The site on Profilin-1A posed a problem of mixed chemistry. Arginines and lysines lay among nonpolar side chains on a surface of strands edged by helices and loops, so a partner had to cover greasy groups while accommodating the positive charges beside them.

The target sequence: MSWQTYVDTNLVGTGAVTQAAILGLDGNTWATSAGFAVTPAQGQTLASAFNNADPIRASGFDLAGVHYVTLRADDRSIYGKKGSAGVITVKTSKSILVGVYNEKIQPGTAANVVEKLADYLIGQGF

The starting design, a helical minibinder of 89 residues: MSEEDRLVKEALEELEKYPEDRELIDPSYVDRGVRAIIAGDFEELRRTAREFLKVLKEAEVSEEEYERAKIGFGEFMRKIARRIWRRRQ

All structures and binding outcomes here were computed, and none was measured. Each mutant was made from, and compared with, the best design so far, called the template.

In the starting complex, binder residues Glu16, Asp26 and Glu65 formed salt bridges with target residues Arg72, Arg57 and Lys81, respectively. Binder Pro27 rested on target Arg72, and binder Ala59 and Val61 on target Lys81.

## Mutant 1: position 26

Scoring proline in place of Asp26 suggested essentially unchanged binding. The aspartate, in a binder loop, had lain against target Arg57 and Arg72, forming a salt bridge with the former and a main-chain hydrogen bond with target Leu71. Proline simply packed against Leu71. Elsewhere, binder Glu23 lost its hydrogen bond to target Gly108, while binder Glu16 no longer sat near the like charge of target Asp74. Gains and losses may have cancelled, and the swap was not kept.

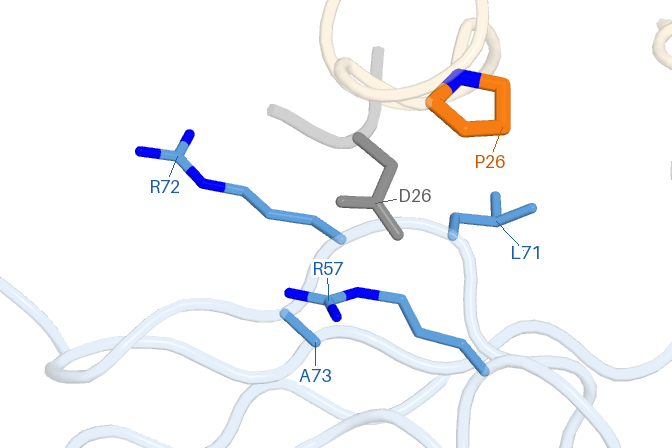
Proline in place of Asp26, with the old side chain gray, the new one orange, and target Arg57, Leu71, Arg72 and Ala73 blue. Only one of the repeated predictions is pictured each time, with dashes for its possible hydrogen bonds; the text follows the consensus of the predictions, so the two can differ.

## Mutant 2: positions 28, 59, 61 and 65

This mutant had tyrosine in place of Ser28, threonine in place of Ala59, aspartate in place of Val61 and tyrosine in place of Glu65, and the model said the interface was greatly weakened. Ser28 had touched target Arg57, and the other three had all met target Lys81. No reliable bound arrangement emerged. Disturbing three partners of one lysine was a plausible cause, though no single swap could be blamed.

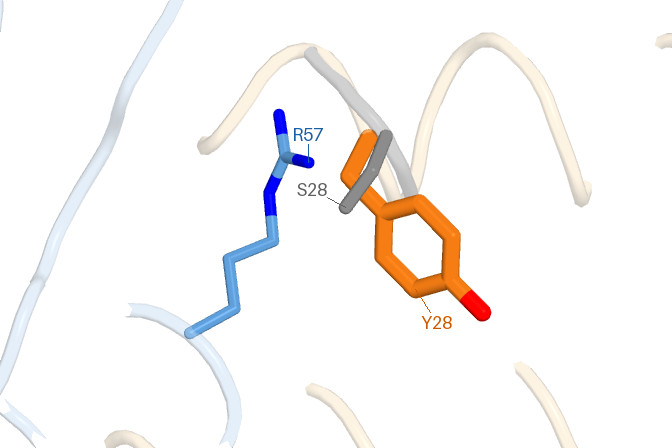
Tyrosine in place of Ser28 beside target Arg57, with the mutant laid onto the template's pose.

## Mutant 3: position 56

With methionine in place of Leu56, one would expect binding about as tight as the template's. The leucine, in the binder's fourth helix, had only grazed target Leu71, whereas the longer, more flexible methionine settled against it. The added contact brought no clear predicted benefit, and leucine stayed.

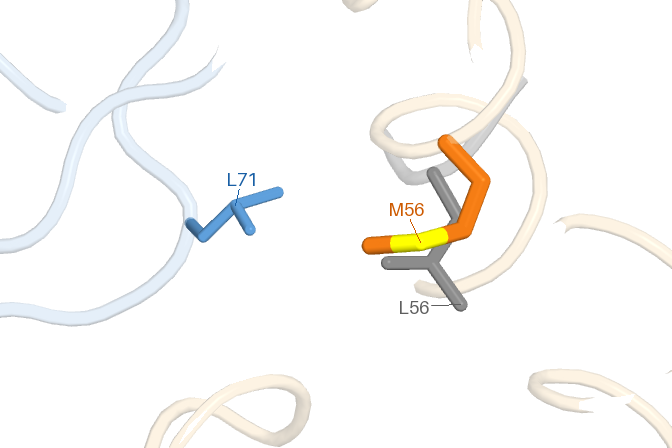
Methionine in place of Leu56, beside target Leu71.

## Mutant 4: position 59

Scoring tyrosine in place of Ala59 suggested far poorer binding. This fourth-helix alanine had nestled against target Val69 and Lys81, its backbone hydrogen-bonded to that of target Gly83. The mutant could not be placed with confidence. Backbones must approach closely to form such a bond, which probably left no room for an aromatic ring.

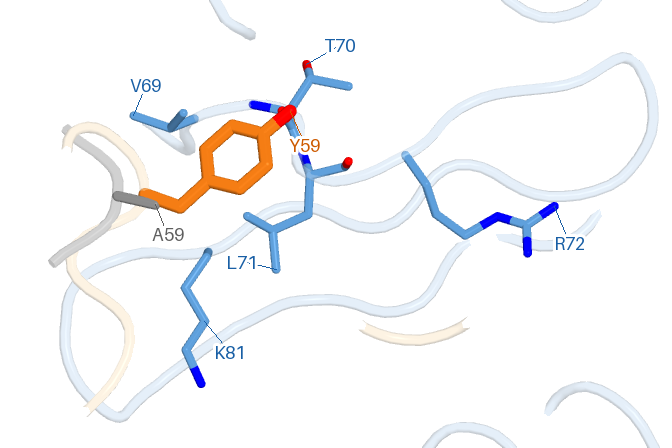
Tyrosine in place of Ala59, overlaid on the template's pose near target Val69, Leu71 and Lys81.

## Mutant 5: position 16

The model said that tyrosine in place of Glu16 weakened the interface. From the binder's first helix, the glutamate had paired with target Arg72, despite lying close to target Asp74. With tyrosine, the bound geometry became uncertain. A neutral ring would remove both attraction and repulsion, so the salt bridge seemed to be worth more than the nearby like charge cost.

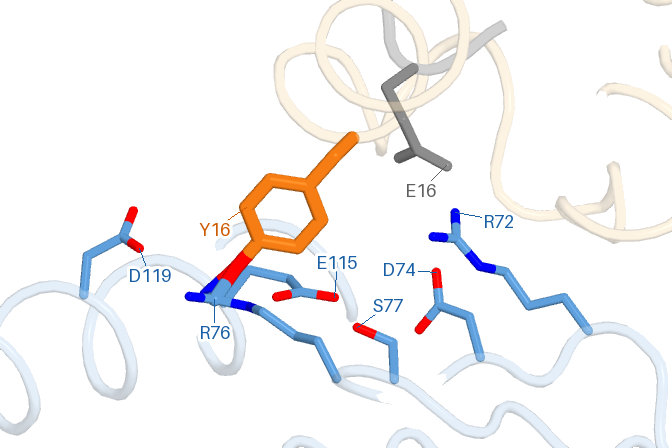
Tyrosine in place of Glu16, among target residues including Arg72, Asp74 and Arg76.

## Mutant 6: positions 23, 25, 26 and 59

With tryptophan in place of Glu23, glutamate in place of Ile25, serine in place of Asp26 and histidine in place of Ala59, one would expect much weaker binding. In the template, Glu23, Asp26 and Ala59 had each hydrogen-bonded to the target's backbone, and Ile25 had brushed target Leu71 and Arg72. The mutant gave no dependable complex. Crowding at position 59 would agree with the tyrosine result, but the four effects could not be separated.

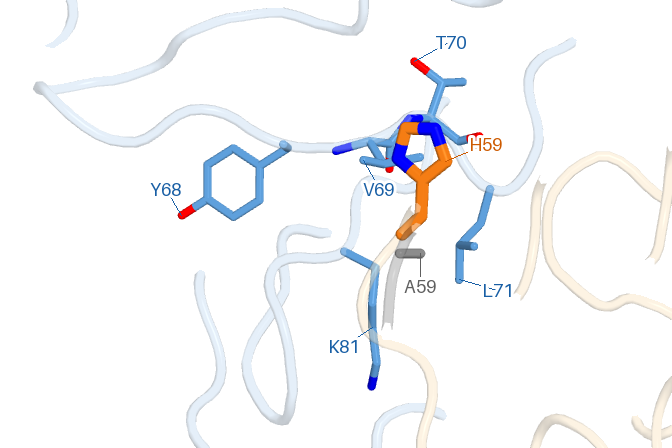
Histidine in place of Ala59, overlaid on the template's pose near target Tyr68, Val69 and Lys81.

## Mutant 7: position 23

Scoring phenylalanine in place of Glu23 suggested little change in binding. The glutamate, in the binder's second helix, had hydrogen-bonded to the backbone of target Gly108. The ring instead lay against target Leu71, Tyr79 and Pro107. Nonpolar contact apparently made up for the lost bond without exceeding it, and the swap was set aside.

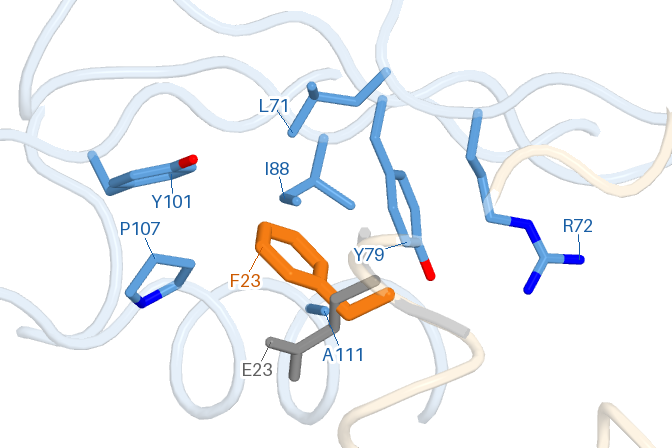
Phenylalanine in place of Glu23, among target residues including Leu71, Tyr79 and Pro107.

## Mutant 8: position 22

According to the model, lysine in place of Arg22 left the interface about as strong as before. Both residues, in the binder's second helix, made a backbone hydrogen bond with target Arg72. Lysine also preserved a long, flexible, positively charged side chain, which may explain the tolerance. The template retained arginine.

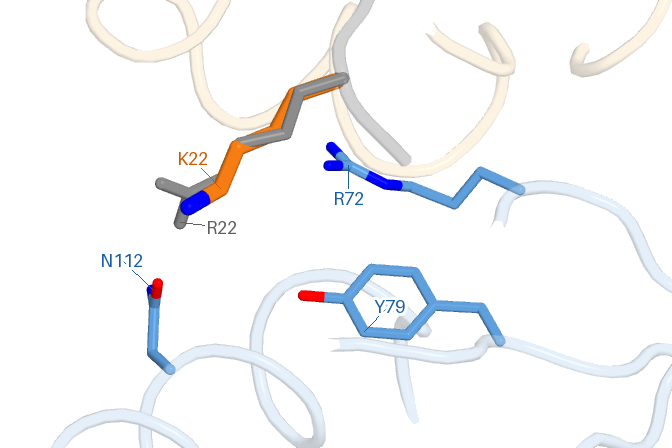
Lysine in place of Arg22, with target Arg72, Tyr79 and Asn112.

## Mutant 9: position 26

One would expect the mutant with leucine in place of Asp26 to bind more weakly than the template. Leucine could not reproduce the aspartate's salt bridge to target Arg57, and its own contacts could not be assigned reliably. Since proline had been tolerated, loop shape perhaps compensated for the lost charge in a way that greasiness alone could not.

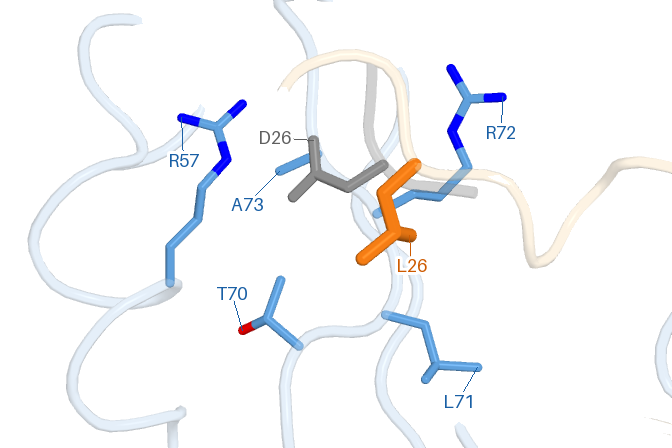
Leucine in place of Asp26, overlaid on the template's pose near target Arg57, Leu71 and Arg72.

## Mutant 10: position 22

Scoring tyrosine in place of Arg22 pointed to poorer binding. Where arginine had made a backbone hydrogen bond with target Arg72, tyrosine left the binder's placement in doubt. Set beside lysine, this suggested that the side chain's charge or flexibility mattered.

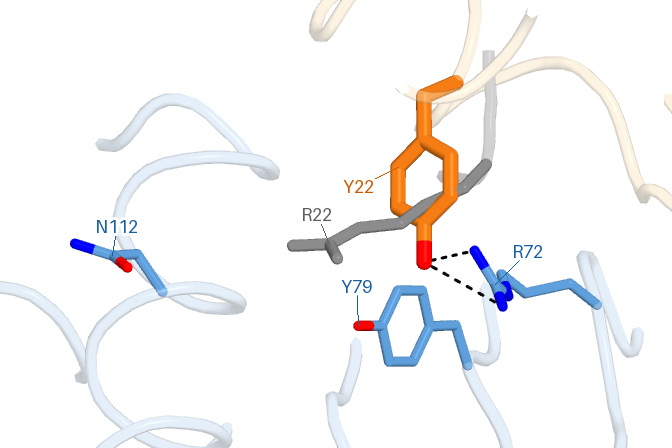
Tyrosine in place of Arg22, with target Arg72, Tyr79 and Asn112.

## Mutant 11: positions 23, 28, 55 and 76

This mutant combined isoleucine in place of Glu23, tyrosine in place of Ser28, threonine in place of Val55 and leucine in place of Phe76, and the model said the interface was greatly strengthened. Ile23 exchanged the glutamate's hydrogen bond for packing against target Tyr79, Pro107 and Gly108, a patch suited to a branched hydrocarbon. Tyr28 lay against target Arg57, as serine had. Thr55 skimmed target Val69 and Thr70 like the valine before it, and now Leu71 too, while position 76 had no lasting target contact with either residue.

Elsewhere, binder Leu56 closed onto target Leu71, and binder Glu16 was no longer near target Asp74. Ile23 offered the most visible explanation, but no mutant tested it alone. All four swaps passed into the new template.

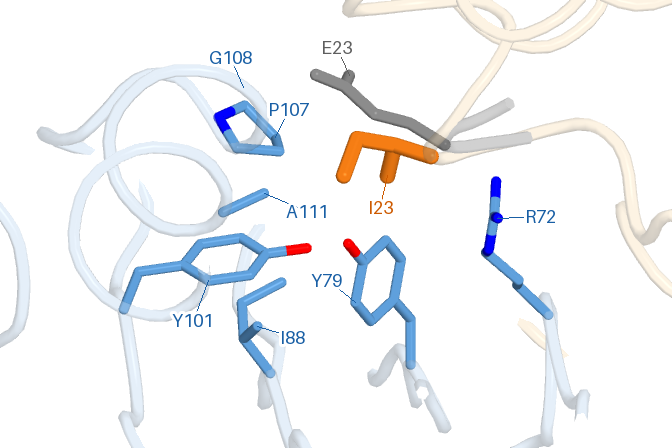
Isoleucine in place of Glu23, among target residues including Tyr79, Pro107 and Gly108.

## Mutant 12: position 26

With proline in place of Asp26 on this new template, one would expect tighter binding. Here the aspartate had paired with target Arg57, hydrogen-bonded to the backbone of target Leu71 and Ala73, and leaned on Leu71 and Arg72. Proline kept only the packing against Leu71, a contact that binder Leu56 now lost.

The contacts alone did not explain the gain. Proline's ring restricts the backbone and may have held the loop in a shape that suited the revised binder, although the same swap had been neutral in the starting design. It was carried forward.

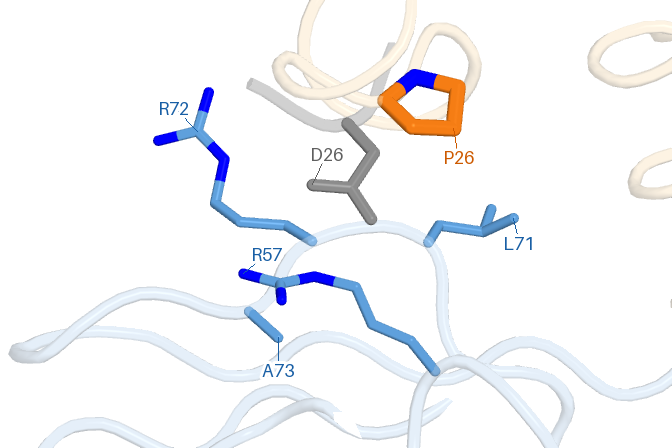
Proline in place of Asp26, with target Arg57, Leu71, Arg72 and Ala73.

## Mutant 13: position 65

Scoring asparagine in place of Glu65 suggested much poorer binding. The glutamate had reached from the binder's fifth helix to form a salt bridge with target Lys81, whereas the shorter, neutral amide found no stable partner. A hydrogen bond from binder Glu20 to the backbone of target Gly108 also disappeared. The ion pair probably helped to hold the wider interface in register.

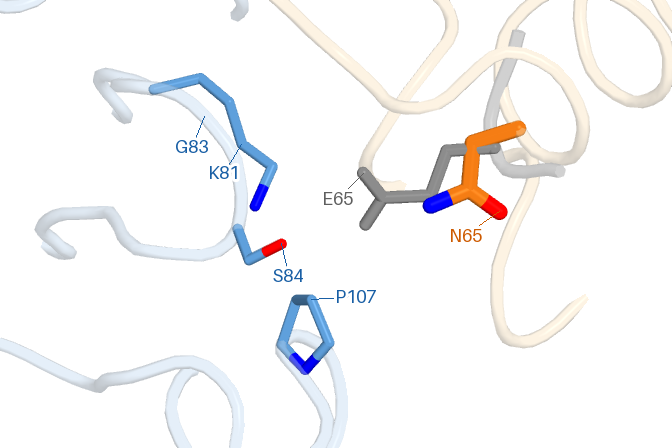
Asparagine in place of Glu65, with target Lys81, Gly83, Ser84 and Pro107.

## Mutant 14: position 22

The model said that isoleucine in place of Arg22 weakened the interface severely. In this template the arginine hydrogen-bonded to target Asn112. Isoleucine only brushed target Arg72, and binder Glu20 again lost its bond to target Gly108. A short, branched hydrocarbon presumably lacked the reach and polarity needed here.

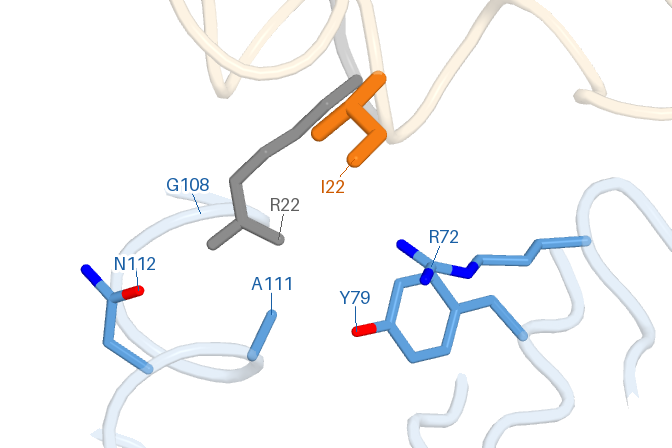
Isoleucine in place of Arg22, among target residues including Arg72, Gly108 and Asn112.

## Mutant 15: position 22

With glutamate in place of Arg22, one would expect far weaker binding. The swap removed the side chain that had bonded to target Asn112, and no trustworthy complex resulted. An acid might seem suited to so basic a site, yet the swaps at this position together implied a local preference for a long, positive side chain.

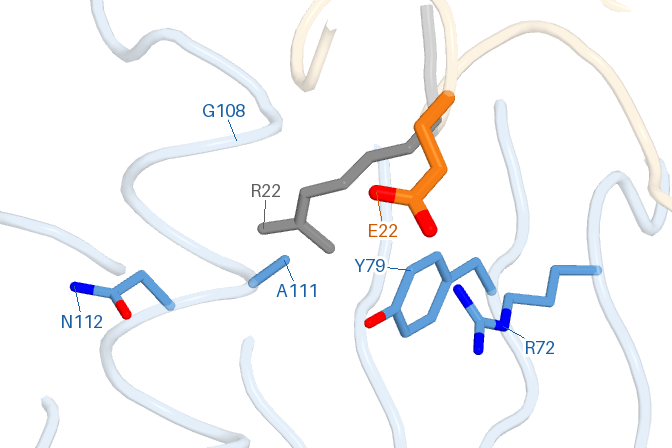
Glutamate in place of Arg22, among target residues including Arg72, Tyr79 and Asn112.

## Mutant 16: position 28

Scoring glutamate in place of Tyr28 suggested better binding. By now the tyrosine, in the binder's third helix, had no persistent contact with the target. Glutamate lightly touched target Arg57 and Leu71 without forming a salt bridge, while binder Ile23 lost its packing against target Gly108. A smaller, more polar side chain may have suited this margin of the interface better than an idle ring. The mutant became the template.

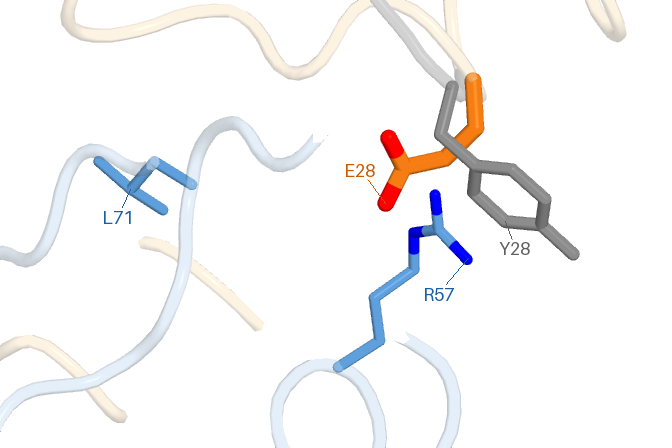
Glutamate in place of Tyr28, with target Arg57 and Leu71.

## Mutant 17: position 65

In the model, aspartate in place of Glu65 weakened the interface. The charge was conserved, but the salt bridge to target Lys81 vanished, and a regained backbone hydrogen bond between binder Arg22 and target Arg72 did not offset the loss. Aspartate is one methylene shorter than glutamate, so reach appeared to matter as well as charge.

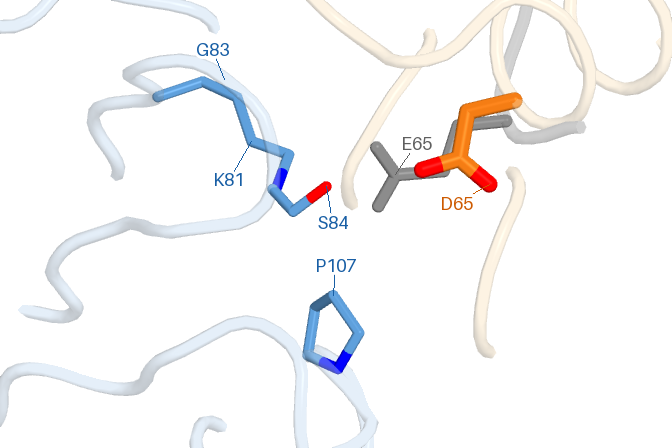
Aspartate in place of Glu65, with target Lys81, Gly83, Ser84 and Pro107.

## Mutant 18: position 52

One would expect the mutant with methionine in place of Phe52 to bind more tightly than the template. Neither residue, in the binder's fourth helix, made sustained contact with the target, but binder Ile23 recovered its packing against target Gly108. The effect was presumably indirect, perhaps through the fit of the binder's own helices. Methionine was kept.

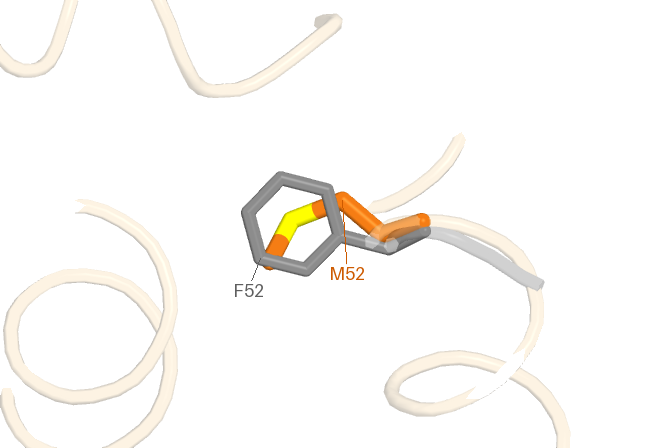
Methionine in place of Phe52, with no target residue close enough to be drawn.

## Mutant 19: position 28

Scoring asparagine in place of Glu28 suggested much the same binding. A glancing contact with target Arg57 gave way to an equally faint one with target Leu71. Negative charge therefore seemed dispensable here, which argued against crediting glutamate's earlier gain to attraction alone. Glutamate remained in the template.

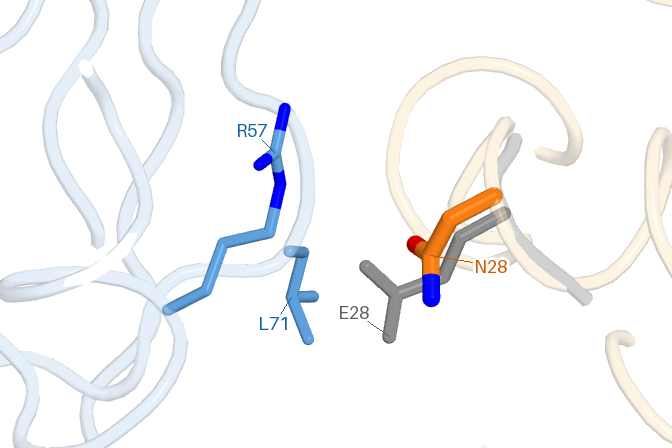
Asparagine in place of Glu28, with target Arg57 and Leu71.

## What the site favored

The best design was mutant 18, predicted to bind far better than the starting design and with a confidently modelled interface. It differed from the start in carrying Ile23, Pro26, Glu28, Met52, Thr55 and Leu76.

Its sequence: MSEEDRLVKEALEELEKYPEDRILIPPEYVDRGVRAIIAGDFEELRRTAREMLKTLKEAEVSEEEYERAKIGFGELMRKIARRIWRRRQ

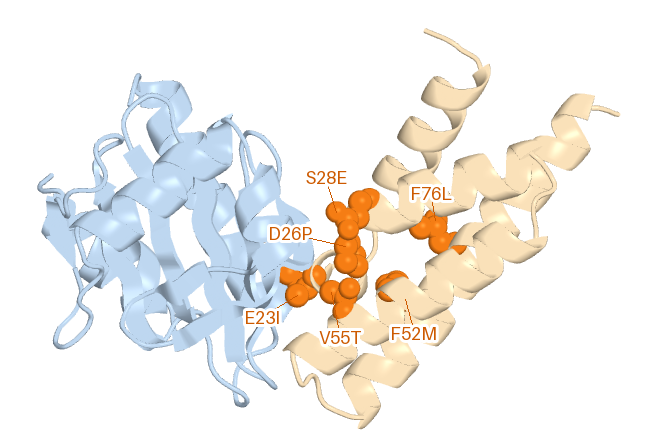
The whole final complex, with the target pale blue, the binder pale orange and the side chains that differ from the start shown as orange spheres.

The predictions favored compact nonpolar contacts supported by two salt bridges. Binder Ile23 covered target Tyr79, Lys81, Pro107 and Gly108, although its benefit was seen only alongside other swaps. Binder Pro26 and Leu56 met target Leu71, and binder Pro27 and Val61 rested on target Arg72 and Lys81, respectively. Glutamates at binder positions 16 and 65 paired with those same two basic residues, and binder Glu20 bonded to the backbone of target Gly108.

Elsewhere on the binder, the predictions favored a small residue at 59, a polar one smaller than tyrosine at 28, and methionine over phenylalanine at 52. They also favored a long, positive side chain at 22, even though Arg22 was not among the final design's main contacts. They disfavored bulk at 59, leucine at 26, tyrosine at 16, a shorter side chain at 65, and aromatic, branched or acidic replacements at 22.